Study Questions on a Binder for a TonB C-Terminal Domain

The target is the TonB C-terminal domain-containing protein from Longibacter salinarum, possibly one domain of it: MSGMEVISHTSKYLPACFVCCVLLLGGYGAEDSLGQADPVSPERDTVVVADRPPRMIGGMKALRAQVNYPDSARRQGIEGRVFVQFIVTTEGKPVDIKVVRGLHGALDQAAINAVGKMKFDPGLLNGEPTNVVMSLPVTFELDR
The starting design, which is the first running best, is a 64-residue minibinder: QKLEAEGYSEEDMRVLKKIFRSHIKRVKKNSKNREKYRRQFRQQYAPFFDDSFMERLMKELEKI

The predicted pose of the binder on its target:
């Protein structure tokens, strides 16, 4: 309602119109629009599929064997799937493991730890080992 | 049965579609061979899902 006088500070030599945004927005607009696209160092050579895909050694059975069901979640009867995303490196190791859909904080951490213990045959692109992004469910079910 | 994948919920499908849509869009920009990439995607993920769910997932991603 009041206190609107501050609006008119020194706009005389600031080009407030769109025509001049070219001079200043070149540096400012990039931050949240397109600047996120770039990057990257280790992931620059990372693909989402490869000519020969990575293979998880021991398969889902081995992954389930690495899962430790936290007592807090077990006592609460919490079951379901945590979806994790990670990169399989050229050495067949999972890195940058993230939860992309969680259930419960302890289950989410257990899923990260279980995937972190897995080993993979690395993916190949054009005959050479390459980094590959994978996303997998980690399932938590209680025995009855 | 506890070793087999249980039926995936509609929410599970929605999450997977969102994850893989962003992956598929990256692949399509870098390749014109959609059939080759669908085959490679299937090879990559078929060991992790049961066959019926994998077929449904591939059908949903085909719409993208």
């Amino acid at each position: 309602m009041s206190g609107m006088e501050v609006i008119s500070h020194t706009s005389k030599y600031l080009p407030a119109c769109f025509v001049c945004c070219v001079l200043l927005l070149g540096g400012y607009g990039a931050e949240d629009s397109l600047g996120q696209a770039d990057p990257v160092s280790p992931e620059r050579d990372t693909v989402v599929v490869a000519d020969r895909p990575p293979r998880m050694i021991g398969g889902m059975k081995a992954l389930r064997a690495q899962v430790n069901y936290p007592d807090s979640a077990r006592r609460q009867g919490i079951e379901g799937r945590v979806f994790v995303q990670f990169i399989v490196t050229t050495e067949g190791k999972p890195v940058d493991i993230k939860v992309v859909r969680g259930l419960h904080g302890a289950l989410d951490q257990a899923a990260i730890n279980a995937v972190g213990k897995m080993k993979f045959d690395p993916g190949l692109l054009n005959g050479e080992p390459t980094n590959v992004v994978m996303s997998l469910p980690v399932t938590f079910e209680l025995d009855r | 049965q506890k070793l087999e994948a249980e039926g995936y919920s509609e929410e599970d499908m929605r999450v997977l579609k969102k994850i893989f849509r962003s992956h598929i869009k990256r692949v399509k920009k870098n390749s014109k061979n959609r059939e080759k990439y669908r085959r490679q995607f299937r090879q990559q993920y078929a060991p992790f899902f049961d066959d019926s769910f994998m077929e449904r997932l591939m059908k949903e991603l085909e719409k993208i």
Every structure, contact and effect on binding below is computed by a prediction model, a reasonable guess and not a laboratory measurement.

Evaluate Leu3Glu with Asp12Met: better binder, worse binder, or equivalent?

Prediction: Worse binder. Asp12, on the binder's first helix, forms salt bridges with the target's Arg81 and Arg101. Met12 rests on the target's Phe83 and Ser135 instead, and the pose shifts. Residue 3, in the N-terminal loop, makes only slight contact before and after. Losing a negative charge opposite two arginines is a likely cost, but the two changes are not separated. Neither is kept.

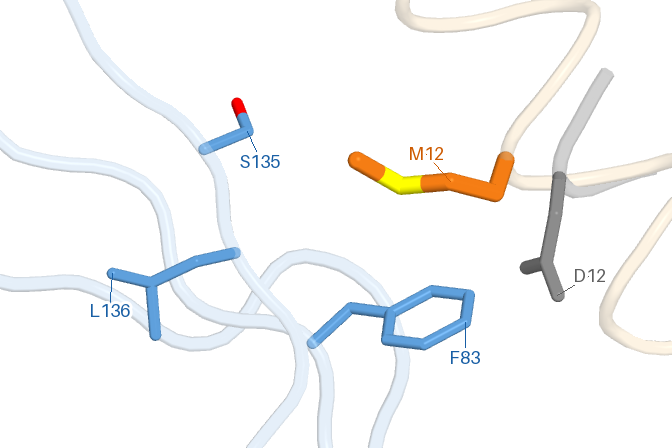
Close-up of Asp12Met, with the old binder laid onto the new pose: old side chain gray, new one orange, and the target's Phe83, Ser135 and Leu136 blue. Only one of the repeated predictions is pictured each time, with dashes for its possible hydrogen bonds; the discussion ignores those that don't recur across predictions.

We would like to know, if possible, whether the Val15Ile variant should be considered a downgrade from the running best.

Prediction: No, essentially a lateral move. Residue 15 sits on the first helix against the target's Phe83 and Arg101, and Ile15 touches the same pair. The pose shifts a little, and the binder's Tyr8 loses its contact with the target's Arg81. One greasy side chain replaces another of similar shape, which probably explains the small effect. The running best stays as it is.

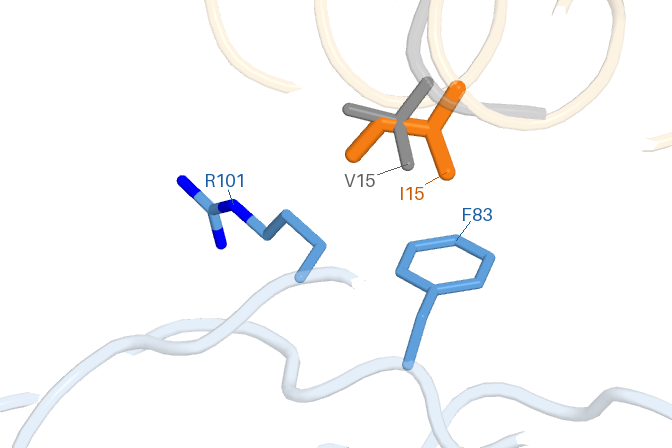
Close-up of Val15Ile, with the target's Phe83 and Arg101.

How would you describe the impact of Asn33Leu on binding?

Prediction: Positive, most likely. Asn33, on the second helix, has no steady contact with the target. Leu33 lies against the target's Val49, a greasy loop residue that plausibly suits a greasy partner. Elsewhere, the binder's Phe49 gains contact with the target's Phe83, while Tyr8 gives up Arg81. This change stands alone, so the gain belongs to it. Leu33 is carried forward.

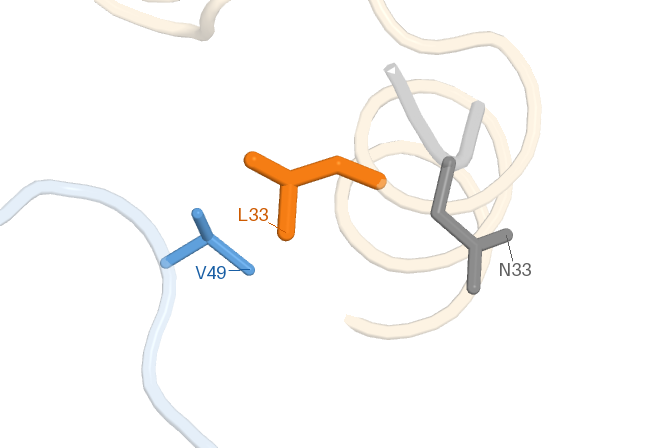
Close-up of Asn33Leu, with the target's Val49.

Tell me plainly whether Tyr8Pro with Lys59Arg helps or harms the binder's binding.

Prediction: Neither, really. In the running best, the side chain of Tyr8, on the first helix, hydrogen-bonds to the backbone of the target's Glu79 and rests on Gly80. Pro8 makes no steady contact. Residue 59, on the third helix, touches nothing on the target either way. Tyr8's contacts appear to contribute little, since losing them costs nothing visible. Neither change is kept.

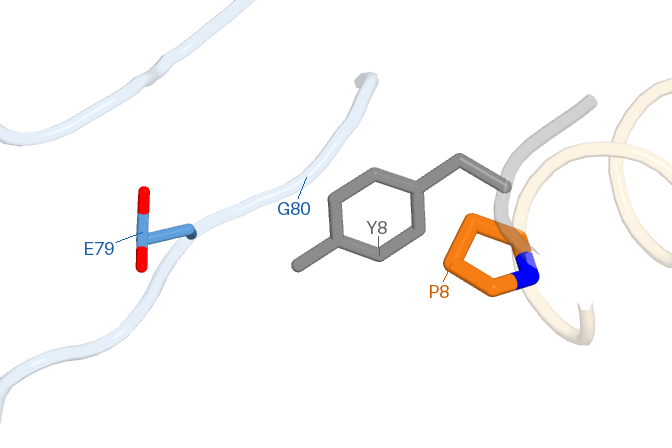
Close-up of Tyr8Pro, with the target's Glu79 and Gly80.

Evaluate Gln44Pro with Phe49Trp: better binder, worse binder, or equivalent?

Prediction: Worse binder, by a large margin. Gln44, on the second helix, touches the target's Met134 and hydrogen-bonds to the backbone of Ser135. Phe49, in the loop that follows, sits against the target's Arg81, Phe83 and Pro137. With both changes, the model finds no arrangement it trusts, so there are no new contacts to read. Proline commonly disrupts helices, which may be part of the trouble, but the pair cannot be untangled. Both are dropped.

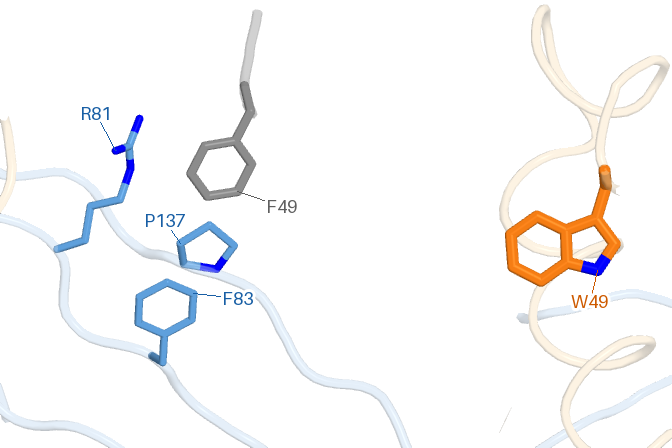
Close-up of Phe49Trp, with the variant laid onto the earlier design's pose and the target's Arg81, Phe83 and Pro137 drawn.

We would like to know, if possible, whether the Tyr8Leu variant should be considered a downgrade from the running best.

Prediction: No, essentially a lateral move. Leu8 cannot make the side-chain hydrogen bond that Tyr8 makes to the backbone of the target's Glu79, and it only grazes Gly80. This change is alone, and it agrees with the proline result: the position seems tolerant, perhaps because its contacts are marginal. Tyr8 stays.

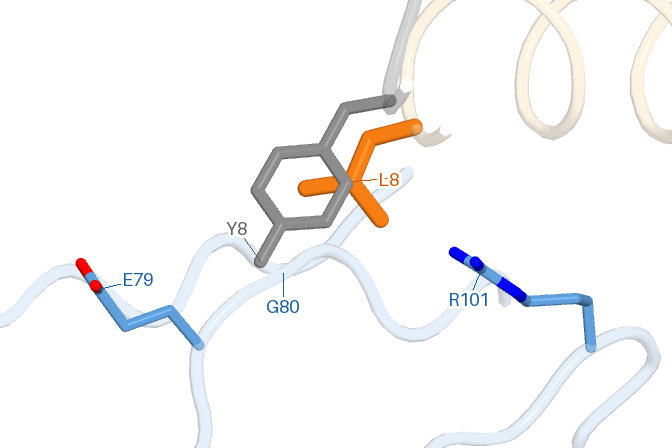
Close-up of Tyr8Leu, with the target's Glu79, Gly80 and Arg101.

How would you describe the impact of Phe48Trp on binding?

Prediction: Negligible, most likely. Phe48, near the end of the second helix, lies against the target's Met60, Leu136 and Pro137. Trp48 keeps all three and adds Met56. Leu3 also gains contact with the target's Glu79, while Gln44 loses Met134. The greasy pocket apparently accepts either large aromatic ring, and the extra contact brings no clear benefit. Phe48 stays.

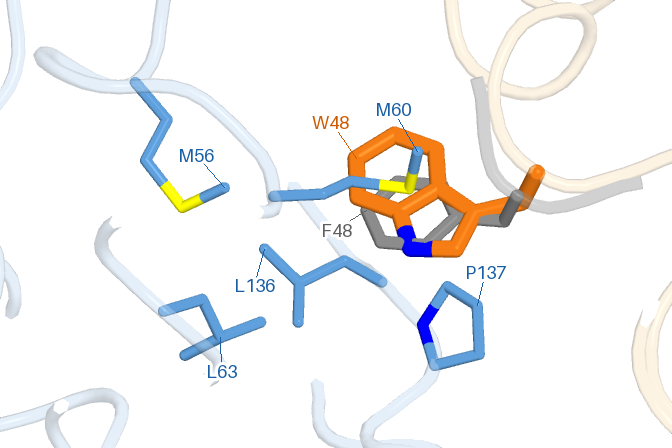
Close-up of Phe48Trp, with the target's Met56, Met60, Leu63, Leu136 and Pro137.

Tell me plainly whether Gln40Asp with Phe48Leu helps or harms the binder's binding.

Prediction: Harms. Gln40, on the second helix, hydrogen-bonds to the backbone of the target's Ala50 and touches Pro53; Asp40 keeps only Pro53. Leu48 keeps Met60 and Pro137 but loses Leu136. Nearby, the binder's Lys36 trades its salt bridge with the target's Asp51 for a hydrogen bond to that residue's backbone. A new negative charge near Asp51 and a smaller side chain at 48 are both plausible costs, and their shares are unknown. Neither change is kept.

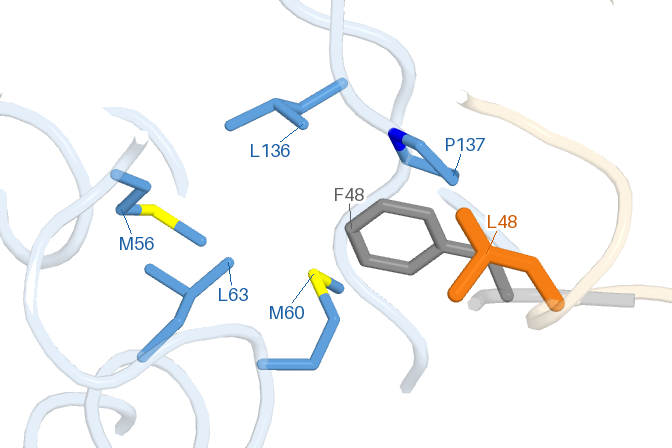
Close-up of Phe48Leu, with the target's Met56, Met60, Leu63, Leu136 and Pro137.

Evaluate Glu4Lys with His23Glu: better binder, worse binder, or equivalent?

Prediction: Worse binder, and far worse. His23, on the first helix, touches the target's Val48 and hydrogen-bonds to Gln85. Glu23 keeps both and adds a hydrogen bond to Ser135, yet the pose shifts and contacts vanish elsewhere: Glu11 with Arg101, Arg26 with the backbone of Thr46, and Gln44 with the backbone of Ser135. Residue 4, in the N-terminal loop, has no steady contact in either form. A charge beside greasy Val48 may be costly, but the contacts do not fully explain so large a drop. Both changes are rejected.

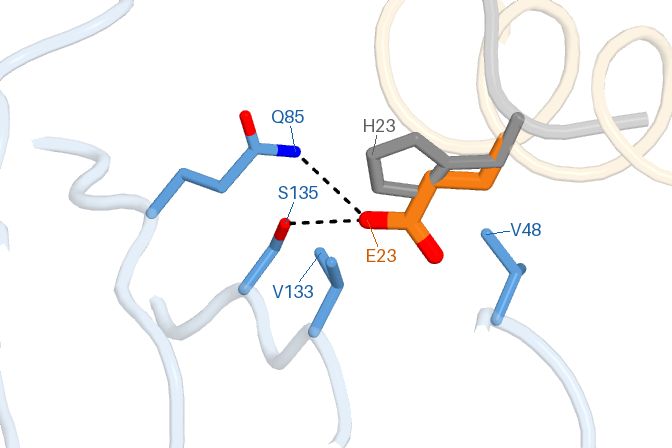
Close-up of His23Glu, with the target's Val48, Gln85, Val133 and Ser135.

We would like to know, if possible, whether the Gln1Arg with Arg26Glu variant should be considered a downgrade from the running best.

Prediction: Yes, a downgrade. Arg26, at the end of the first helix, hydrogen-bonds to the backbone of the target's Thr46 and lies against Val48. Glu26 keeps Val48 but loses the hydrogen bond, a likely reason for the decline. Residue 1, at the N-terminus, has no steady contact before or after, though its part is not tested separately. The running best is unchanged.

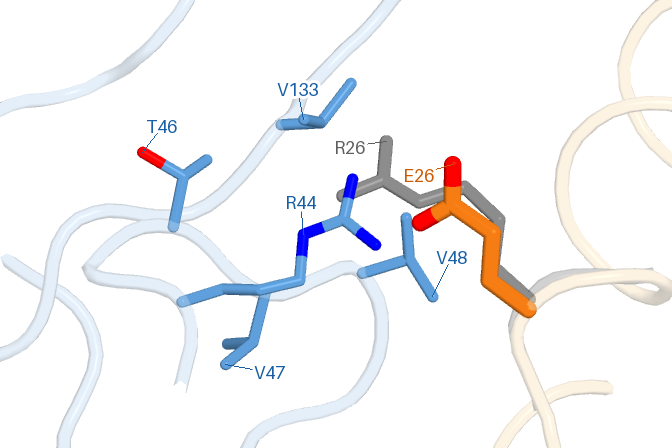
Close-up of Arg26Glu, with the target's Arg44, Thr46, Val47, Val48 and Val133.

How would you describe the impact of Val27Ile with Tyr45Met on binding?

Prediction: Positive, most likely. Val27, in the loop between the first two helices, only grazes the target's Val48 and Val49; Ile27 sits firmly against both, as a larger greasy side chain plausibly can. Tyr45, on the second helix, gives up hydrogen bonds to Ser135 and contact with Leu136 and Pro137, and Met45 keeps only contact with Ser135. Gln40 gains a hydrogen bond to the backbone of Val48, and His23 gains contact with Val133. The pair improves the design together, so neither earns sole credit. Both are carried forward.

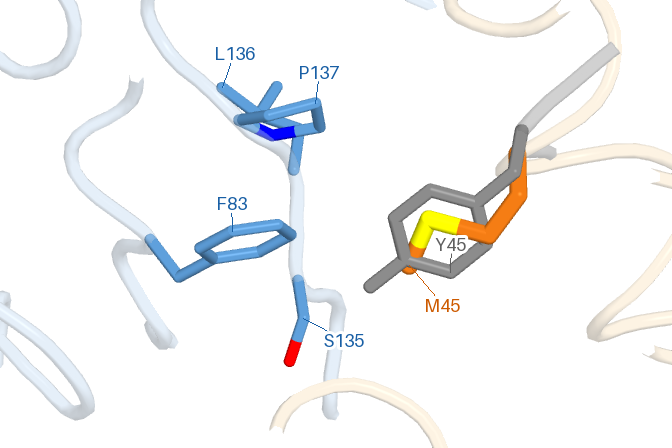
Close-up of Tyr45Met, with the target's Phe83, Ser135, Leu136 and Pro137.

Tell me plainly whether Val15Thr with His23Asn helps or harms the binder's binding.

Prediction: Helps. Thr15 keeps Val15's contacts with the target's Phe83 and Arg101 and adds a hydrogen bond to Arg101, as its hydroxyl allows. Asn23 keeps Val48 and the hydrogen bond to Gln85 but loses Val133. Arg101 also gains a hydrogen bond from the backbone of Glu11 and a salt bridge with Asp12. The fuller engagement of Arg101 may account for the gain, though the changes are tested only as a pair. Both are carried forward.

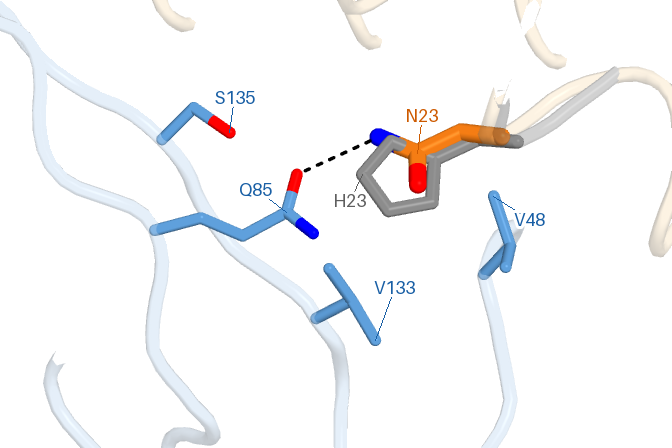
Close-up of His23Asn, with the target's Val48, Gln85, Val133 and Ser135.

Evaluate Lys2Asn: better binder, worse binder, or equivalent?

Prediction: Equivalent. Residue 2 lies in the N-terminal loop and has no steady contact with the target as lysine or asparagine. The binder's Gln44 picks up contact with the target's Met134, with no visible benefit. A side chain that meets nothing probably has little to lose. Lys2 stays.

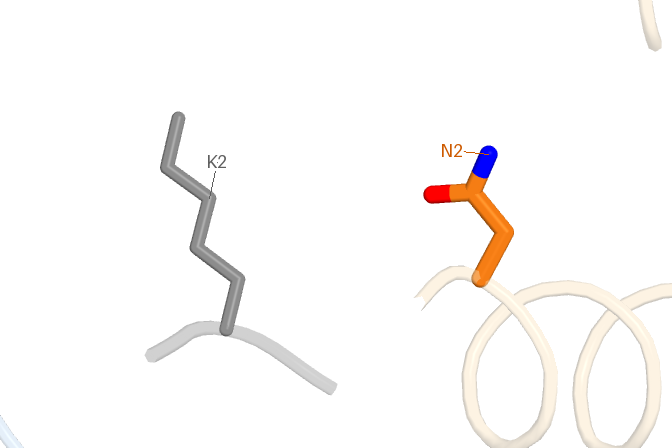
Close-up of Lys2Asn, with the old binder laid onto the new pose and no target residue close enough to be drawn.

We would like to know, if possible, whether the Gln1Glu with Leu16Lys variant should be considered a downgrade from the running best.

Prediction: Yes, a downgrade, and a large one. Leu16, on the first helix, rests on the target's Phe83, while Gln1 only grazes Arg144. With both changes, the model offers no trustworthy pose, so new contacts cannot be described. Putting a charged lysine where a greasy side chain meets an aromatic ring is the likelier problem, but the pair is not separated. Both are dropped.

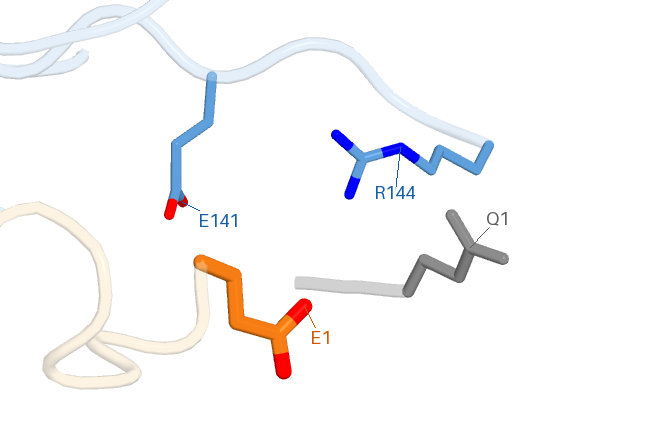
Close-up of Gln1Glu, with the variant laid onto the earlier design's pose and the target's Glu141 and Arg144 drawn.

How would you describe the impact of Glu4Asp with Glu6Leu on binding?

Prediction: Negligible, most likely. Neither original residue has a steady contact. Asp4, in the N-terminal loop, gains a salt bridge with the target's Arg81, and Leu6, at the start of the first helix, touches Glu79 and Gly80. Meanwhile, Thr15 loses its hydrogen bond to Arg101. The gains and the loss may offset each other. Neither change is kept.

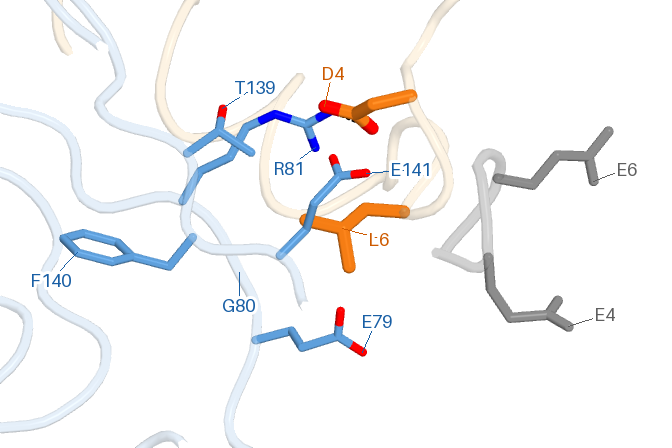
Close-up of Glu6Leu and Glu4Asp, with the old binder laid onto the new pose and the target's Glu79, Gly80, Arg81, Thr139, Phe140 and Glu141 drawn.

Tell me plainly whether Lys18Arg with Arg39Glu helps or harms the binder's binding.

Prediction: Neither, really. Arg18, on the first helix, gains a hydrogen bond to the backbone of the target's Val100, where Lys18 has no steady contact. Residue 39, on the second helix, touches nothing either way. Glu11 loses its backbone hydrogen bond to Arg101, and Asn23 loses contact with Val48, which may cancel the gain. The running best stands.

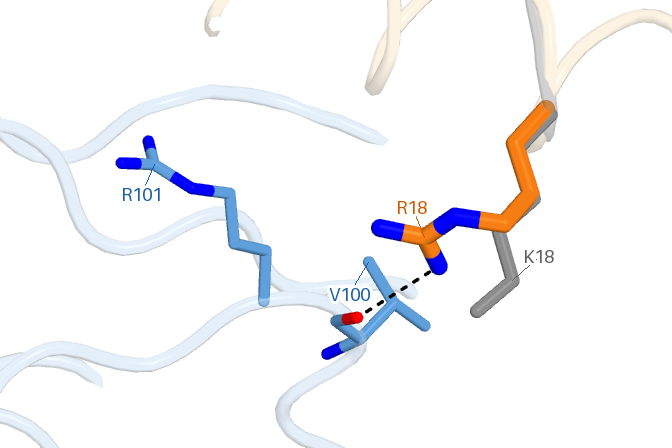
Close-up of Lys18Arg, with the target's Val100 and Arg101.

Evaluate Leu3Tyr with Gly7Pro: better binder, worse binder, or equivalent?

Prediction: Equivalent. Leu3, in the N-terminal loop, only grazes the target's Glu141, and Tyr3 has no steady contact. Residue 7, on the first helix, has none in either form. Gln44 gains contacts with Met134 and Ser135, while Lys36 loses contact with Asp51 and Gln40 loses its hydrogen bond to the backbone of Val48. These shifts may balance out. Neither change is kept.

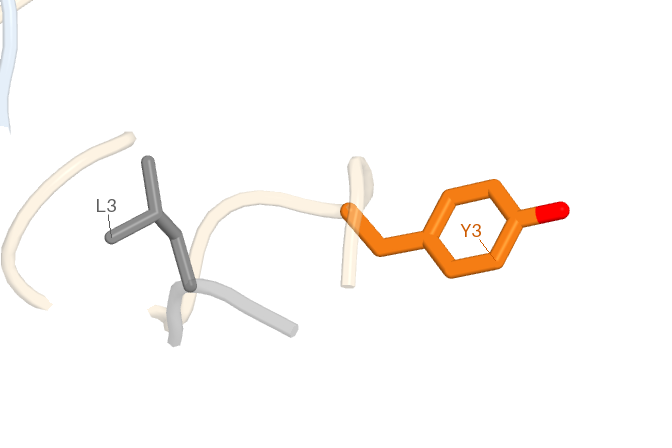
Close-up of Leu3Tyr, with the old binder laid onto the new pose and no target residue close enough to be drawn.

The overall best is therefore the design carrying Asn33Leu, Val27Ile, Tyr45Met, Val15Thr and His23Asn, predicted to bind far better than the starting design: QKLEAEGYSEEDMRTLKKIFRSNIKRIKKNSKLREKYRRQFRQQMAPFFDDSFMERLMKELEKI

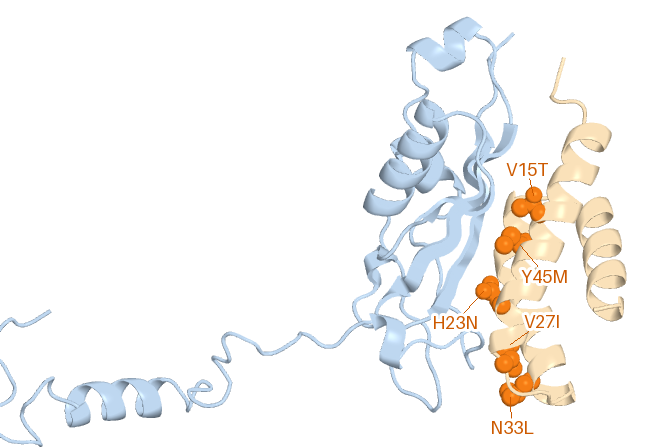
The whole final complex, with the target pale blue, the binder pale orange, and the side chains that differ from the start shown as orange spheres.

What does this target want from a binder? The predictions favor a first helix that offers negative charge to the target's Arg81 and Arg101, through Asp12 and Glu11, beside greasy side chains at 16 and 19 for Phe83. Position 15 accepts valine or isoleucine, and threonine does well alongside Asn23. At 23, a neutral polar side chain that reaches Gln85 looks safer than glutamate. Arg26 appears worth keeping.

Around the target's Val48 and Val49, greasy side chains suit positions 27 and 33; the evidence is clearest for Leu33, which is tested alone. Lys36 suits Asp51, and Gln40 suits the nearby backbone. At 48, a large aromatic side chain fits the pocket formed by Met60, Leu136 and Pro137. Phe49 also sits in a greasy patch, but its replacement is tested only alongside a proline at 44.

The predictions advise against lysine at 16, proline at 44 and loss of Asp12, although each is tested with a partner change. Positions 2 and 8 tolerate change, and the changes tried at 4 and 6 together, or at 18 and 39 together, bring no clear gain. An added contact, then, is no guarantee of a better predicted binder.